# Design review: a nanobody against a ferritin-like domain-containing protein

The target was a ferritin-like domain-containing protein from *Candidatus* Epulonipiscium sp.

Target sequence: MQEQNIKLFQEAINEQYEAIKYYGDMKKQTKDSNNIAVIDQIQKDKMKHMNVLQEIYAFYKGIHHQPILQTERTYKKRFIEEVEESLFHEGKNLKFYQSIYFGSTYAPIRDRLHDLLLDLNQHTNWLTYMYAKEINR

Starting nanobody, numbered sequentially rather than by an antibody scheme: QVQLVESGGGLVQAGGSLRLSCAASGSVSSNNRMGWYRQAPGKQRELVAAIGPLGLITYADSVKGRFTISRDNAKNTVYLQMNSLKPGDTAVYYCNLNVFPFYRVTSYWGQGTQVTVSS

In silico complex, binder last:
Amino acid sequence: MQEQNIKLFQEAINEQYEAIKYYGDMKKQTKDSNNIAVIDQIQKDKMKHMNVLQEIYAFYKGIHHQPILQTERTYKKRFIEEVEESLFHEGKNLKFYQSIYFGSTYAPIRDRLHDLLLDLNQHTNWLTYMYAKEINR
Amino acid sequence: QVQLVESGGGLVQAGGSLRLSCAASGSVSSNNRMGWYRQAPGKQRELVAAIGPLGLITYADSVKGRFTISRDNAKNTVYLQMNSLKPGDTAVYYCNLNVFPFYRVTSYWGQGTQVTVSS
């Protein structure tokens, strides 16, 4: 990773740190135990992904990247609006990681990034189902 | 740097109608949440209606069937058609725009427009 991709990995780690916070907060906005379990699993997967990204970053840089949480005050919204926003966030996130994946030529790192992409796609499926359930309440 | 310009407020008799509009100026991404909130004296600002980044439309229960939100994406403009107005709809109505840089939200608000419904 001699490339310009060092900055992309720093951004990826920062965004996973933000995602962990985001889903932690989203989990508190519903009392549906099935929704909580799904959101909790997504949050755990984001923690796993952040660890993967930190290991790759440290492989090339010798140190971990210190992430920064940027928390902004938001207006009060209904849970279904939060589910819609999460789908939008995950769609952008998938495209971002796809660009990192295509920039990787070292097979062990590429394979780990591929597993991350599969998880992101599955998260979108779960959130889509959650949305369909919420719109019919 | 985004500015929101509201119009269409005013004084109206109960049972009447008003149409609010809000135009967003500046560089606005196409995927956003736009909508209307209102605040009556002594009350908290509450959602009236919004259109989300993937097209979800939400209404407050108190306005369902009476208010209709719509958006003209080419003009970055959101409209609120308010029919069958009641004195309880009296409030300052604020336009809201939320944009989503990844897992974050940046919110913009208009200055507000007064809607007064007389009996």

Every structure and outcome here was predicted by computation, not measured.

## 1. Leu54Ile

In the starting design, the first reference, CDR2 residue Leu54 lay against target Glu84 and hydrogen-bonded to it through the backbone. With Leu54Ile, predicted affinity was far lower. No reliable complex emerged, but branching nearer the backbone may have disturbed the turn around Glu84.

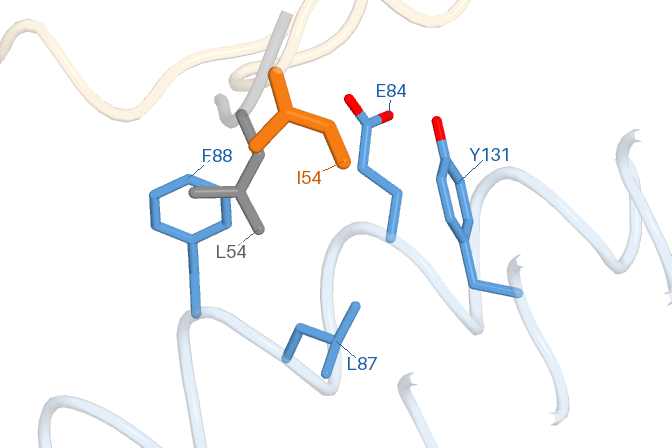
Leu54Ile near target Glu84, Leu87, Phe88 and Tyr131, with the old side chain gray, the new one orange and target residues blue. Each close-up shows one of several predicted models, with close polar atoms joined by dashes; the text goes by what most predictions agree on, which may be fewer bonds.

## 2. Phe102Leu and Tyr103Leu

In CDR3, Phe102 touched target Glu15 and Phe96. Its neighbor Tyr103 nestled among target Glu18, Ala19, Tyr22, Tyr23 and His89, hydrogen-bonding to Glu90 and Asn93. Computed binding went down sharply with both as leucine, and the reference stood. The binder's placement became uncertain. Leucine probably could not replace tyrosine's ring and hydroxyl, although either edit could have contributed.

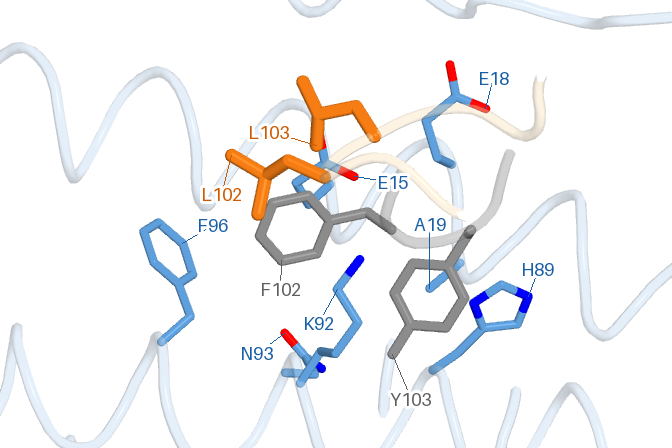
Phe102Leu and Tyr103Leu, laid onto the reference pose near target Glu15, His89, Asn93 and Phe96.

## 3. Gly55Leu and Tyr59Lys

Both CDR2 residues made backbone hydrogen bonds, Gly55 to target Glu84 and Tyr59 to target Arg78. The candidate was predicted to bind worse and was dropped. Leu55 only grazed Glu84, Lys59 found no lasting partner, and binder Phe100 lost its backbone bond to target Lys92. The turn may need glycine's flexibility, or lysine may have been repelled by Arg78.

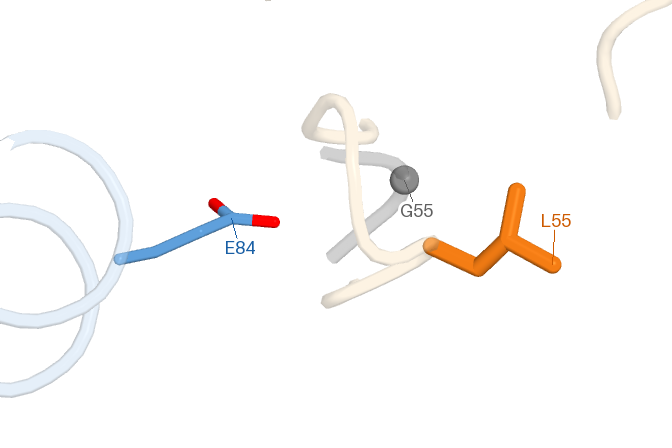
Gly55Leu beside target Glu84.

## 4. Tyr103Phe

This edit removed only the hydroxyl from binder Tyr103, the hydrogen-bond partner of target Glu90 and Asn93. Predicted affinity decreased steeply, so tyrosine stayed. No dependable structure resulted, suggesting that this site between target helices required a polar tip as well as an aromatic ring.

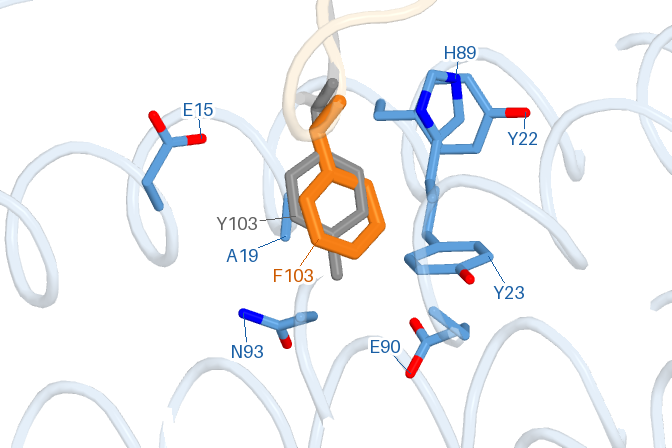
Tyr103Phe among target Tyr22, Tyr23, His89, Glu90 and Asn93.

## 5. Arg33Met and Gly55Arg

CDR1 residue Arg33 formed salt bridges with target Glu81, Glu84 and Glu85, while the backbone of binder Gly55 bonded to Glu84. The pair was predicted to bind far worse and was discarded. Its contacts could not be trusted. An arginine in the turn plausibly failed to replace the charge lost at 33, and may also have strained the loop.

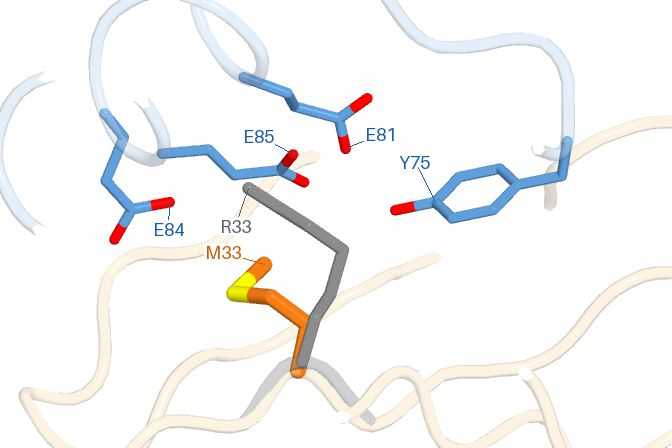
Arg33Met, superposed on the reference pose, with target Tyr75, Glu81, Glu84 and Glu85.

## 6. Thr58Trp

Thr58, in CDR2, rested against target Glu81 and hydrogen-bonded to it. Tryptophan sent computed binding far down, leaving the reference unchanged. The complex was poorly defined; the large indole probably lacked room where a small polar side chain had fitted.

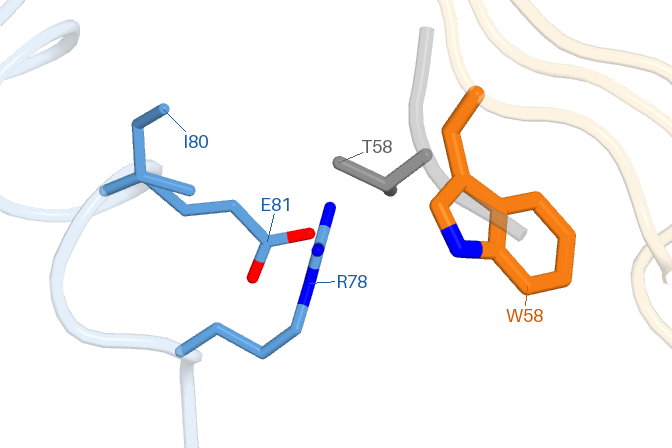
Thr58Trp beside target Arg78, Ile80 and Glu81.

## 7. Asn31Asp and Asn98Asp

Asn31 in CDR1 touched target Phe88, and Asn98 in CDR3 touched target Tyr75. Predicted affinity was higher with both as aspartate, and this candidate became the reference.

Asp31 still met Phe88, while Asp98 formed a salt bridge with target Lys77, which binder Arg33 now also touched. Adding negative charge with little change in shape likely suited the lysines flanking the target's acidic patch, though neither edit was tested alone.

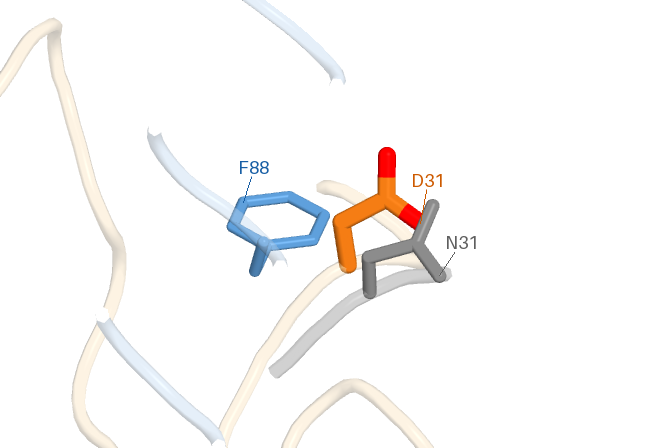
Asn31Asp beside target Phe88.

## 8. Arg33Leu and Leu56Ala

Binder Arg33 now touched target Lys77 and paired with Glu81. Leu56, in CDR2, lay against target Ile80, Glu81, Glu84 and Tyr131, with a backbone bond to Glu84. The edits gave much lower predicted affinity and were not kept. No credible arrangement was found. Losing the salt bridge, losing leucine's nonpolar bulk, or both could have been responsible.

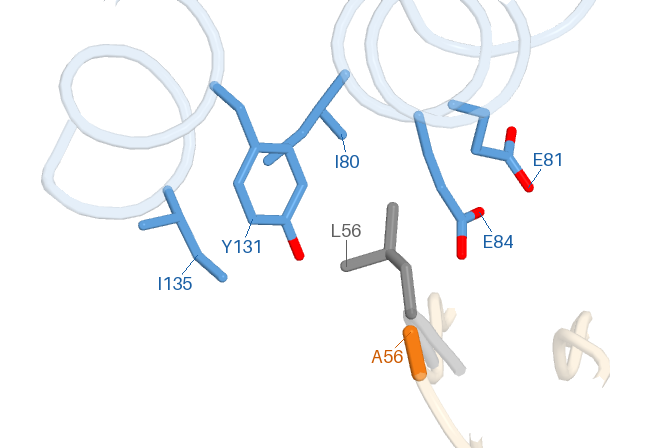
Leu56Ala, placed on the reference pose, with target Ile80, Glu81, Glu84, Tyr131 and Ile135.

## 9. Pro101Arg and Phe102Gly

In CDR3, Pro101 had no consistent target contact, while Phe102 touched target Glu15 and made a backbone bond to His89. Computed binding went up, and both edits entered the reference.

Arg101 merely brushed Glu15, and Gly102 kept the His89 bond. Binder Asp31 gained a salt bridge to target Lys92, Tyr103 a backbone bond to Glu15, and Val105 contact with Thr71. Hydrogen bonds from binder Phe100 to target Lys92 and from Tyr103 to target Lys46 disappeared. The benefit may have come from the loop resettling, since arginine added little direct contact.

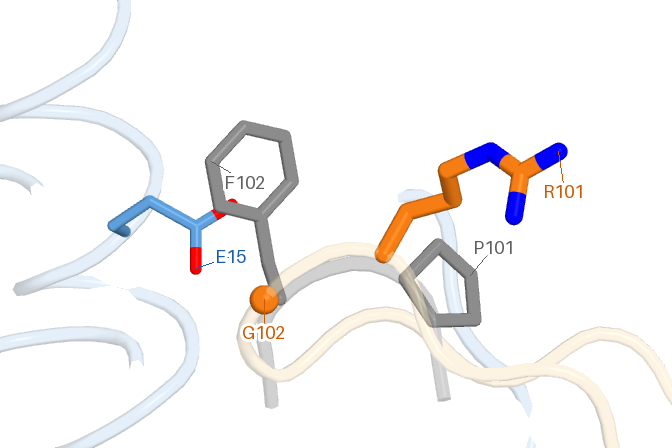
Pro101Arg and Phe102Gly near target Glu15.

## 10. Asp98Tyr and Gly102Pro

Binder Asp98 was paired with target Lys77, and the Gly102 backbone bonded to target His89. Predicted affinity was essentially unchanged, so the reference was retained. Tyr98 leaned on target Tyr75, and Pro102 on Glu15, Lys92 and Asn93, while binder Arg33 left the like-charged Lys77 for Tyr75. New packing apparently offset the lost polar bonds, though the edits could also have had opposing effects.

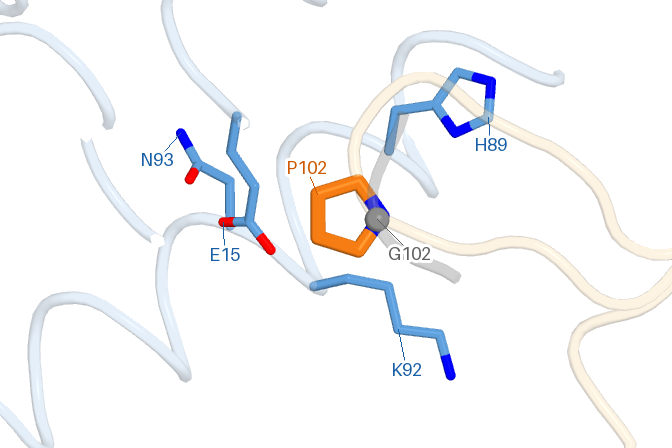
Gly102Pro with target Glu15, His89, Lys92 and Asn93.

## 11. Arg33Tyr and Thr58Arg

Binder Arg33 bridged to target Glu81 while lying against Lys77, and binder Thr58 touched target Arg78 and Glu81. This candidate was predicted to bind much worse and was set aside. It could not be placed with confidence. Tyrosine gave up the charge facing Glu81, and Arg58 may have crowded or repelled Arg78.

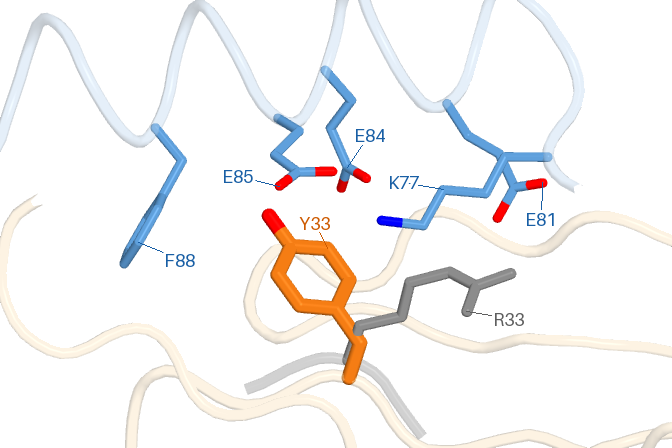
Arg33Tyr, overlaid on the reference pose, with target Lys77, Glu81, Glu84, Glu85 and Phe88.

## 12. Gly52Asn and Leu54Tyr

In CDR2, Gly52 scarcely reached target Glu84, whereas Leu54 bonded to it through the backbone and also touched Leu87 and Phe88. A large decrease in predicted affinity followed, and the reference held. The modelled complex was unreliable, but enlarging both residues may have pushed the turn off the target helix.

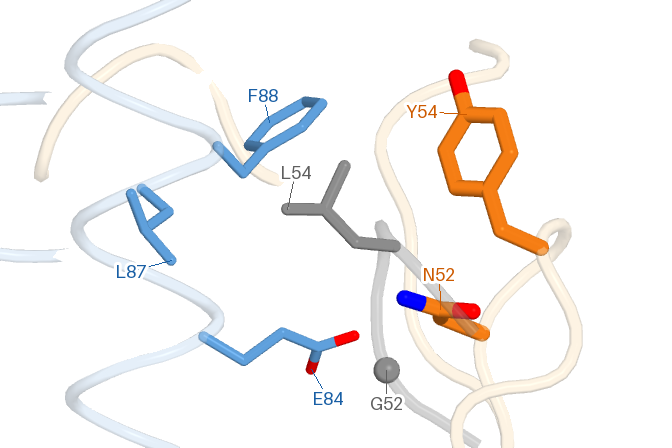
Gly52Asn and Leu54Tyr, laid onto the reference pose beside target Glu84, Leu87 and Phe88.

## 13. Phe100Leu

The ring of CDR3 residue Phe100 lay across target Glu85, Phe88 and His89. With leucine, computed binding stayed about level, and the edit was not adopted. Leu100 reached Glu85 and Phe88 only. Binder Arg104 gained a salt bridge to target Glu18, while Tyr103 lost its backbone bond to target Glu15 and Val105 left target Thr71. A smaller hydrophobic side chain seemed adequate here.

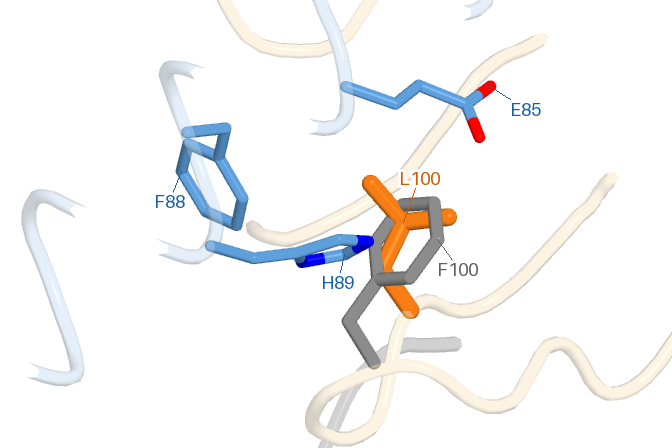
Phe100Leu against target Glu85, Phe88 and His89.

## 14. Phe100His

Histidine replaced the same phenylalanine over target Glu85, Phe88 and His89. Predicted affinity decreased, and the reference remained. His100 touched only Glu85, and salt bridges from binder Asp31 to target Lys92 and from binder Arg104 to target Glu15 were lost. The smaller, polar ring was probably a poorer partner for Phe88 than phenylalanine or leucine.

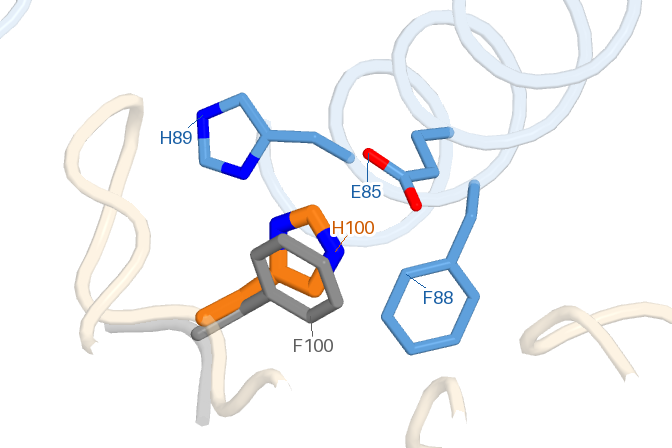
Phe100His with target Glu85, Phe88 and His89.

## 15. Phe100Tyr

This edit added a hydroxyl to the binder ring spanning target Glu85, Phe88 and His89. The candidate was predicted to bind better and took over as the reference. Tyr100 kept the same partners, so the contacts did not explain the gain. Its hydroxyl may have suited the polar surroundings while the ring preserved the packing.

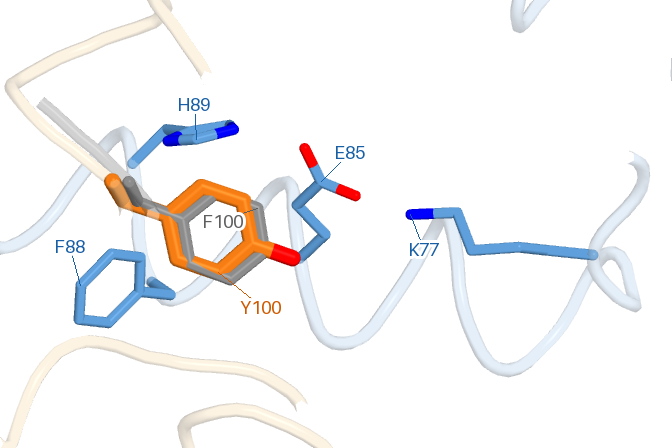
Phe100Tyr near target Lys77, Glu85, Phe88 and His89.

## 16. Pro53Trp and Leu56Lys

In CDR2, Pro53 sat against target Glu84 and Phe88, and Leu56 against Ile80, Glu81, Glu84 and Tyr131. Computed binding went down heavily, and neither edit was kept. No well-defined complex remained. Tryptophan may have distorted the turn, and lysine may have been ill-suited beside Ile80 and Tyr131 despite the nearby glutamates.

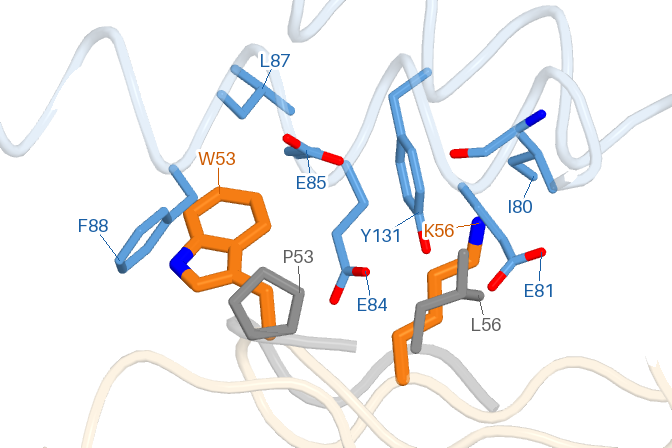
Pro53Trp and Leu56Lys, superposed on the reference pose near target Ile80, Glu84, Phe88 and Tyr131.

## The final design and what the predictions favor

Candidate 15 was the best overall, with far higher predicted affinity than the start. It carried Asn31Asp, Asn98Asp, Phe100Tyr, Pro101Arg and Phe102Gly.

Final sequence: QVQLVESGGGLVQAGGSLRLSCAASGSVSSDNRMGWYRQAPGKQRELVAAIGPLGLITYADSVKGRFTISRDNAKNTVYLQMNSLKPGDTAVYYCNLDVYRGYRVTSYWGQGTQVTVSS

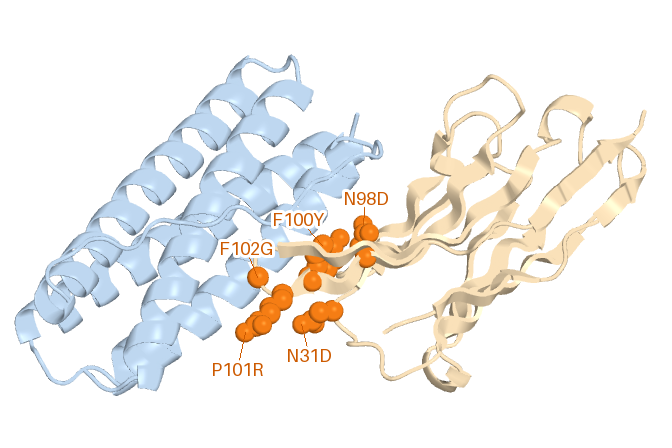
The final complex, with the target pale blue, the binder pale orange and side chains that differ from the start as orange spheres.

The predictions favored keeping binder Tyr103 between the target helices, with its hydroxyl available to Glu90. They also favored Arg33 facing target Glu81, although it was only replaced alongside other edits. CDR2 did best unchanged: a compact turn at 52–56 offering backbone bonds to target Glu84, leucines at 54 and 56 for nonpolar packing, and a small threonine at 58.

The room for improvement lay around these anchors. At binder position 100, over target Phe88, tyrosine led, leucine matched phenylalanine, and histidine trailed. Arg101 with Gly102 was favored as a pair, as was Asp31 with Asp98. In the final model Asp31 bridged to target Lys92 and Asp98 hydrogen-bonded to target Tyr75, though an acid at 98 did not appear essential.

The predictions argued against removing the hydroxyl at 103, placing isoleucine at 54 or putting tryptophan at 58. Less directly, through paired edits, they disfavored neutralizing position 33, shrinking or charging 56, and adding bulk to the CDR2 turn.